Biochemist: The target is a putative signal transducing protein from Flavobacteriaceae.

Target sequence: MEEYIRVYTGSGILINRLASLLKENDSRFIIKDEKESARLAGFGTTGDSVELHILNTDLEGAKNIIENFTKEIGK

Starting nanobody, numbered sequentially along the chain: QVQLQESGGGLVQAGGSLRLSCVASGRPVSTFTNVWFRQAPGKERKFVAAIEDDETEYAESVKGRFTISRDNAKNTVHLQMNSLKPEDTAVYYCHSFSGEDLGDYWGKGTQVTVSS

Backbone model:
Amino acid sequence: MEEYIRVYTGSGILINRLASLLKENDSRFIIKDEKESARLAGFGTTGDSVELHILNTDLEGAKNIIENFTKEIGK
Amino acid sequence: QVQLQESGGGLVQAGGSLRLSCVASGRPVSTFTNVWFRQAPGKERKFVAAIEDDETEYAESVKGRFTISRDNAKNTVHLQMNSLKPEDTAVYYCHSFSGEDLGDYWGKGTQVTVSS
Repeated sequence: MEEYIRVYTGSGILINRLASLLKENDSRFIIKDEKESARLAGFGTTGDSVELHILNTDLEGAKNIIENFTKEIGK
Repeated sequence: QVQLQESGGGLVQAGGSLRLSCVASGRPVSTFTNVWFRQAPGKERKFVAAIEDDETEYAESVKGRFTISRDNAKNTVHLQMNSLKPEDTAVYYCHSFSGEDLGDYWGKGTQVTVSS
């Protein structure tokens, strides 16, 4: 059963870095960005609420990328 | 092709300041997310600061002491480092990426050494 699994939550800037690495590896992912949905409200948001979800069947091929990324950001 | 060149590193006493510069060629820095990383000897490379459009992000260990900025006219990214500590000693790397064209570029690094 294919499904998207959350592998990182953080700022939009750091999410974009992980997304770029995954695109380079041809991994399929989606980004859930609550900040995008709340922008019209003028709401001050934390930058750490953006989530990246990878397709579960791509996870093994992207495992090293996700692990190295996590080490670089200190999480 | 994009190339990045860091400068401004050196030896400084604790409590001192340095300003790092990263000059880009090939594309405007405004089209990238620009990041500083650092790597101490025998340690893994760690995130320091990033800038994208009007947004900045800092590692907790440098908040309030370091400021990232861009000078689009000179195609340069800066890292102003104040209140330096010996634990800031590392090679500092400029990194640029763009999700649109999957560009991923690194400089060769500049050494920062903070003596106690």

Structural biologist: All structures and binding changes here are computer predictions, not laboratory measurements.

Biochemist: Take H95Y, in the nanobody's CDR3. Is this mutant predicted to bind more or less avidly than the starting design?

Structural biologist: The start has no reliable pose, so H95 has no known partners. Predicted binding is about equal. The mutant also fails to settle on the target, and the start remains the parent, the best design so far.

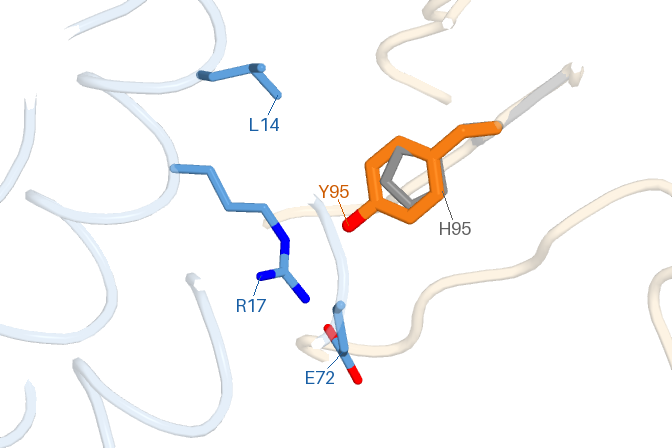
H95Y near target L14, R17 and E72, with the old side chain gray, the new one orange and target residues blue. Here and below, any dashes link polar atoms that lie close in one sampled model; the text follows the consensus of the predictions, so the two can differ.

Biochemist: Next come G99F and L102R, in CDR3, again with no known contacts. True or false: predicted binding falls.

Structural biologist: False; it improves, and this becomes the parent. F99 lies against target A19, S20, K23 and F29, its backbone hydrogen-bonding to K23. R102 forms a salt bridge with target D26 and hydrogen-bonds to the backbone of K23, despite their like charges. Either substitution could be anchoring the loop.

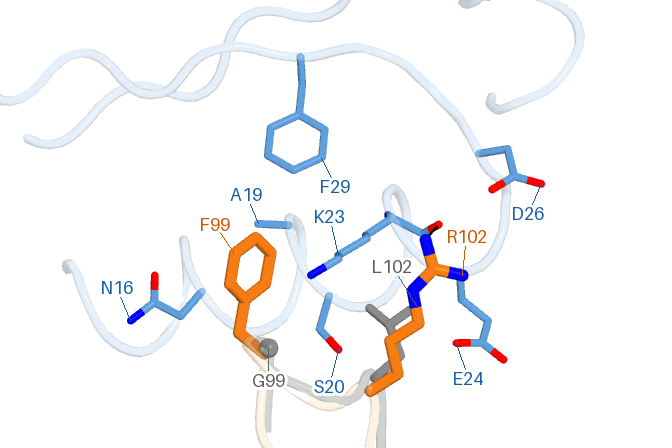
G99F and L102R with target A19, S20, K23, D26 and F29.

Biochemist: In CDR2, A50 grazes target I13, while E57 rests on target L14, near the similarly charged D48. Does A50E with E57M bind more tightly in the model?

Structural biologist: No, far more weakly, so the parent stays. No dependable pose remains. A charged side chain may fit poorly beside the hydrophobic I13, but E57M could also be responsible.

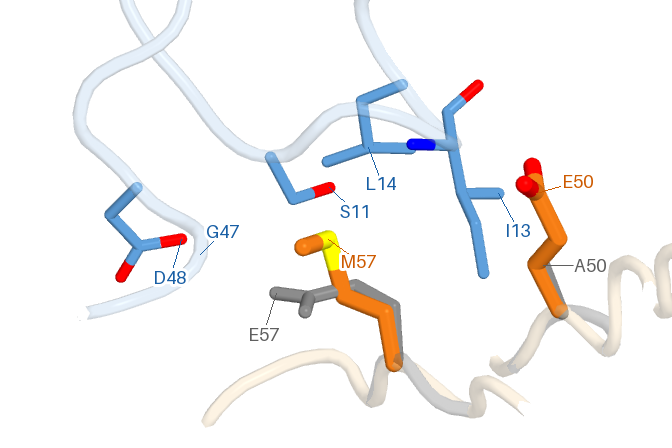
A50E and E57M with target I13, L14 and D48.

Biochemist: V35, in CDR1, has no consistent contact, and E52, in CDR2, touches target I13 and hydrogen-bonds to target N16. Do V35I and E52Q improve the fit?

Structural biologist: Yes, predicted binding improves, and both are carried forward. The longer I35 reaches target R17, while Q52 keeps the glutamate's contacts without its charge. Extra packing or the removal of a charge beside I13 could explain the gain.

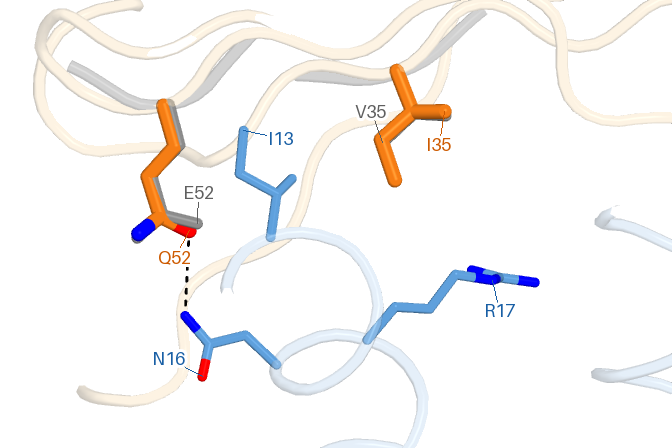
V35I and E52Q with target I13, N16 and R17.

Biochemist: Now A50G alone, where the alanine just brushes target I13. Is it expected to bind less or more avidly?

Structural biologist: More avidly, making it the parent. Glycine also only brushes I13, so the contacts don't explain this. Perhaps losing the methyl group gives the target's helix room or relaxes the binder's backbone.

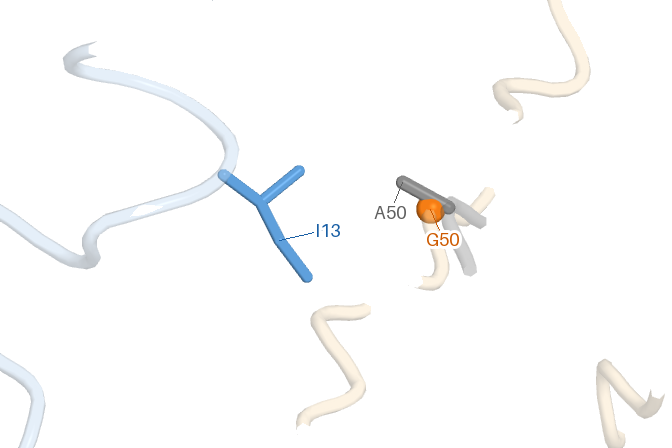
A50G beside target I13.

Biochemist: In CDR3, F97 lies against target N16, R17 and S20, and D104 has no lasting partner. True or false: F97L with D104S weakens modelled binding.

Structural biologist: False; it strengthens, and we keep both. L97 covers the same residues, and S104 lightly touches target E24. Binder T33 gains contacts with target I13 and N16, and binder H95 with target R17, although I35 leaves R17 and F99 loses its backbone hydrogen bond. The smaller leucine may let the surfaces settle differently, or removing aspartate may ease repulsion from E24.

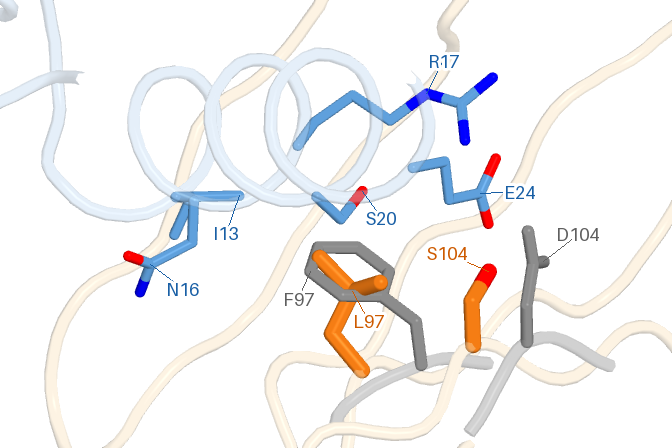
F97L and D104S with target N16, R17, S20 and E24.

Biochemist: L97 sits on target N16, R17 and S20, while F99 now only skims N16. Is L97K with F99S predicted to bind more tightly?

Structural biologist: No, much more weakly, and the parent stands. The pose becomes unreliable. Lysine would bring a positive charge near target R17, and serine removes an aromatic surface; either could do the damage.

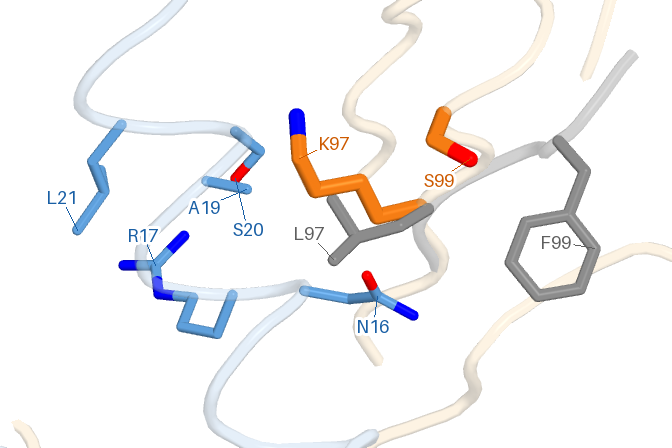
L97K and F99S with target N16, R17, A19 and S20.

Biochemist: G50 and T56, in CDR2, each make slight contact with target I13. Do G50P and T56R improve complementarity?

Structural biologist: No, predicted binding worsens greatly, and neither is kept. The model finds no convincing pose. Proline may distort the binder's strand, or arginine may crowd the surface by I13.

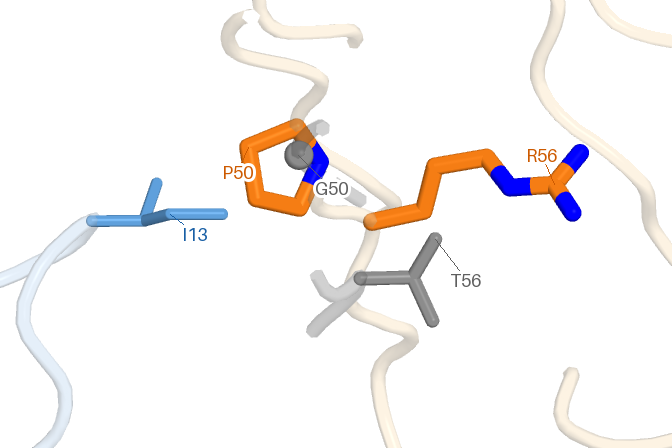
G50P and T56R beside target I13.

Biochemist: T33, in CDR1, packs against target I13 and hydrogen-bonds to target N16. Should T33R bind less or more avidly?

Structural biologist: Far less avidly in the prediction, so threonine stays. R33 touches N16 but loses the hydrogen bond and the I13 contact, and binder H95 comes away from target R17. This single substitution suggests that the site cannot accommodate a long, charged side chain.

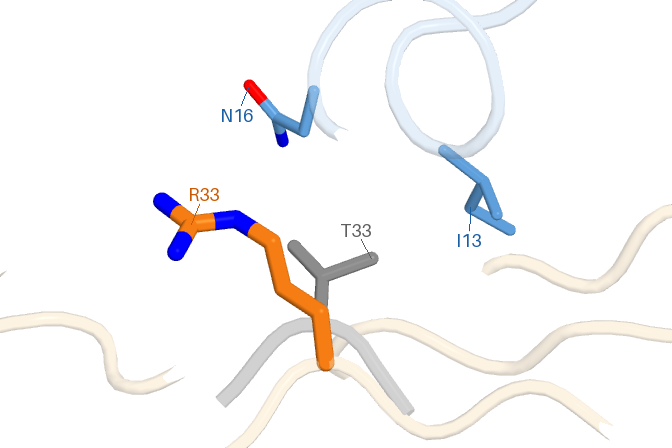
T33R with target I13 and N16.

Biochemist: S98, in CDR3, has no regular contact with the target. True or false: S98K lowers computed binding.

Structural biologist: False; it rises, giving a new parent. K98 has no regular contact either, but binder F99 now packs against target S20 and F29, and binder I35 shifts from target I13 to R17. The effect looks indirect, perhaps through the shape of the loop.

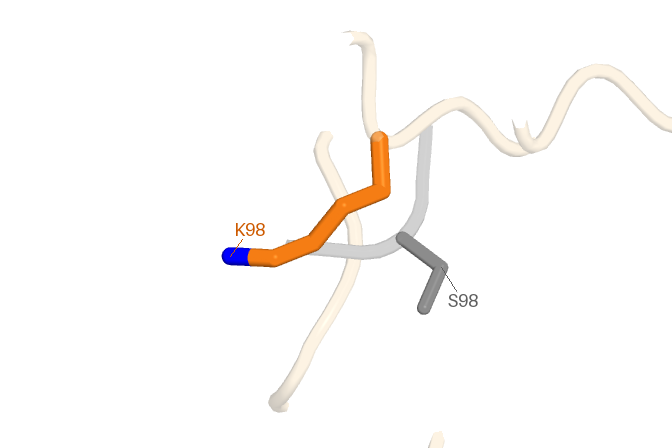
S98K, with no target residue close enough to draw.

Biochemist: T56 grazes target I13, and G103, in CDR3, grazes target S20. Do T56S and G103N give tighter binding?

Structural biologist: No, predicted binding is essentially unchanged, and we stay with the parent. Both new residues make the same faint contacts, and binder I35 picks up I13. These positions seem peripheral enough to accept small polar side chains.

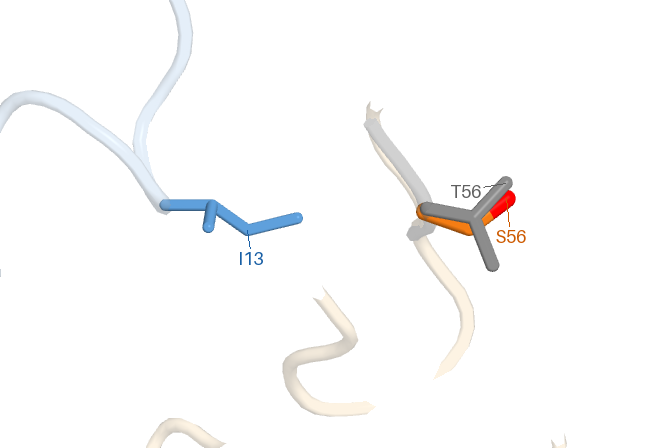
T56S beside target I13.

Biochemist: E55, in CDR2, forms a salt bridge with target K35. Does E55Y improve the interface?

Structural biologist: No, modelled binding is about the same, so E55 remains. Tyrosine gives up the bridge and only brushes target I13. Meanwhile binder I35 contacts I13, and binder R45 pairs with target E72. The original bridge is either worth little or offset by these gains.

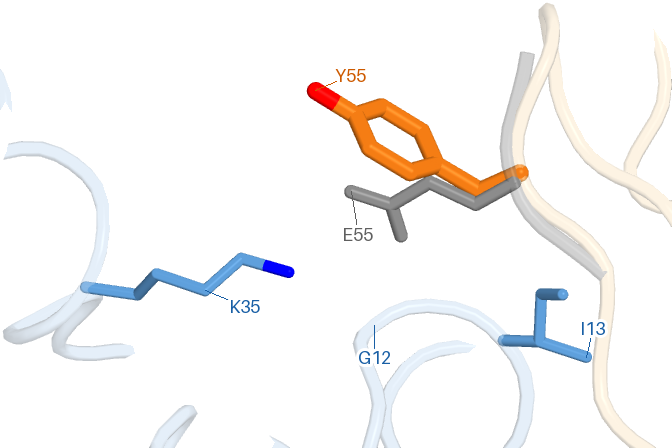
E55Y with target G12, I13 and K35.

Biochemist: L97 covers target N16, R17 and S20, and R102 engages target K23 and D26. Is L97R with R102P expected to bind less or more avidly?

Structural biologist: Much less avidly, and both are dropped. R97 retains only S20 and sits near the positive K23, while P102 merely grazes target E24. Binder I35 loses target R17, and F99 loses S20. Like L97K, this hints that a positive charge at 97 is unwelcome, though proline could also reshape the loop.

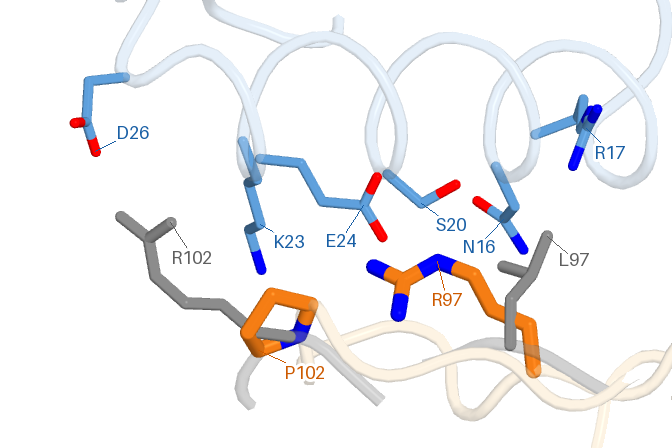
L97R and R102P with target N16, R17, S20, K23 and D26.

Biochemist: T33 contacts target I13 and N16, and F99 now spans target N16, A19, S20, F29 and I31. True or false: T33V with F99W reduces predicted binding.

Structural biologist: False; it binds about as well, and the parent is retained. V33 keeps the packing without a hydrogen bond, and binder Q52 also loses its bond to N16. W99 covers the same patch plus target K23. Shape may matter more than hydrogen bonding at 33, unless the larger ring compensates.

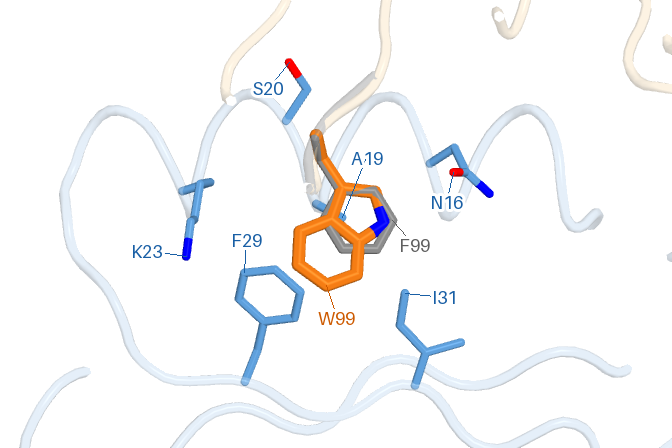
F99W with target N16, A19, S20, K23, F29 and I31.

Biochemist: G50 and its neighbor I51 both touch target I13 lightly. With G50A and I51T, does the model predict tighter binding?

Structural biologist: No, far weaker, so the parent holds. Both still touch I13 lightly, but binder T33 loses target I13 and N16, and binder E55 loses its bridge to target K35. This agrees with the earlier preference for glycine at 50, although threonine at 51 might also unsettle CDR2.

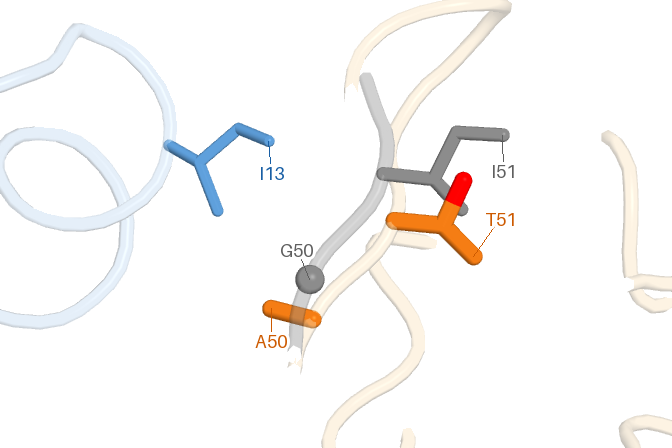
G50A and I51T beside target I13.

Biochemist: What about G50R with T56V, where both original residues skim target I13? Does complementarity improve?

Structural biologist: No, computed binding is much worse, and neither is adopted. There is no trustworthy pose. Since valine is close to threonine in size, the bulky arginine is the likelier cause, but it is not tested alone.

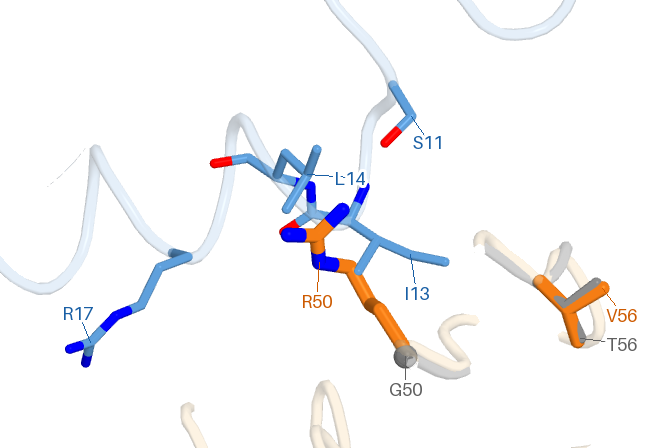
G50R and T56V with target S11, I13, L14 and R17.

Biochemist: R102 packs against target K23, hydrogen-bonds to its backbone and forms a salt bridge with target D26. Is R102G predicted to bind less or more avidly?

Structural biologist: About equally, so the parent keeps R102. Glycine makes no lasting contact, but the backbones of binder F99 and E100 now hydrogen-bond to K23, and binder S104 bonds to target E24. The loop apparently compensates, so losing arginine alone probably doesn't explain the drop with L97R and R102P.

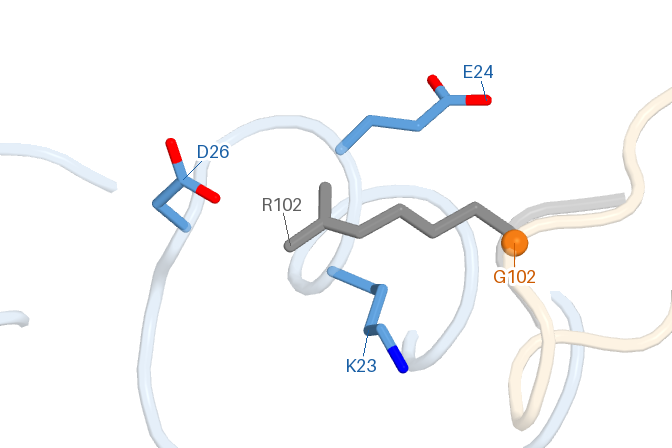
R102G with target K23, E24 and D26.

Biochemist: Which design is best overall?

Structural biologist: The parent that emerges with S98K, which also carries V35I, A50G, E52Q, F97L, G99F, L102R and D104S. It has a confident pose and far better predicted binding than the start.

Final sequence: QVQLQESGGGLVQAGGSLRLSCVASGRPVSTFTNIWFRQAPGKERKFVAGIQDDETEYAESVKGRFTISRDNAKNTVHLQMNSLKPEDTAVYYCHSLKFEDRGSYWGKGTQVTVSS

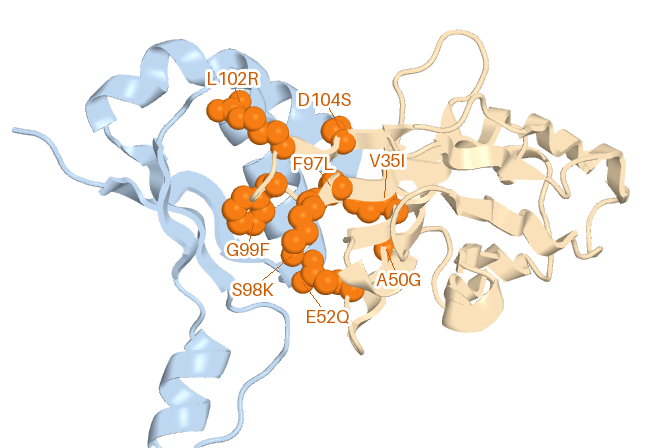
The final complex, with the target pale blue, the binder pale orange and side chains that differ from the start as orange spheres.

Biochemist: What does this target want from a binder?

Structural biologist: The predictions favor close coverage of the target helix carrying I13, N16, R17 and S20. On the binder, that means a compact threonine or possibly valine at 33, glycine at 50, leucine at 97 and a large aromatic at 99 reaching target F29 and I31. Binder I35 and H95 meet target R17, and Q52 meets N16. Framework residues F37, K46 and F47 add contacts around target K71 to I73, though none is varied. Lysine is favored over serine at 98, apparently indirectly, while the salt bridges from binder 55 and 102 look replaceable.

The predictions argue against arginine at 33 and, less certainly because those substitutions come in pairs, against positive charge at 97, anything larger than glycine at 50, and proline at 50 or 102.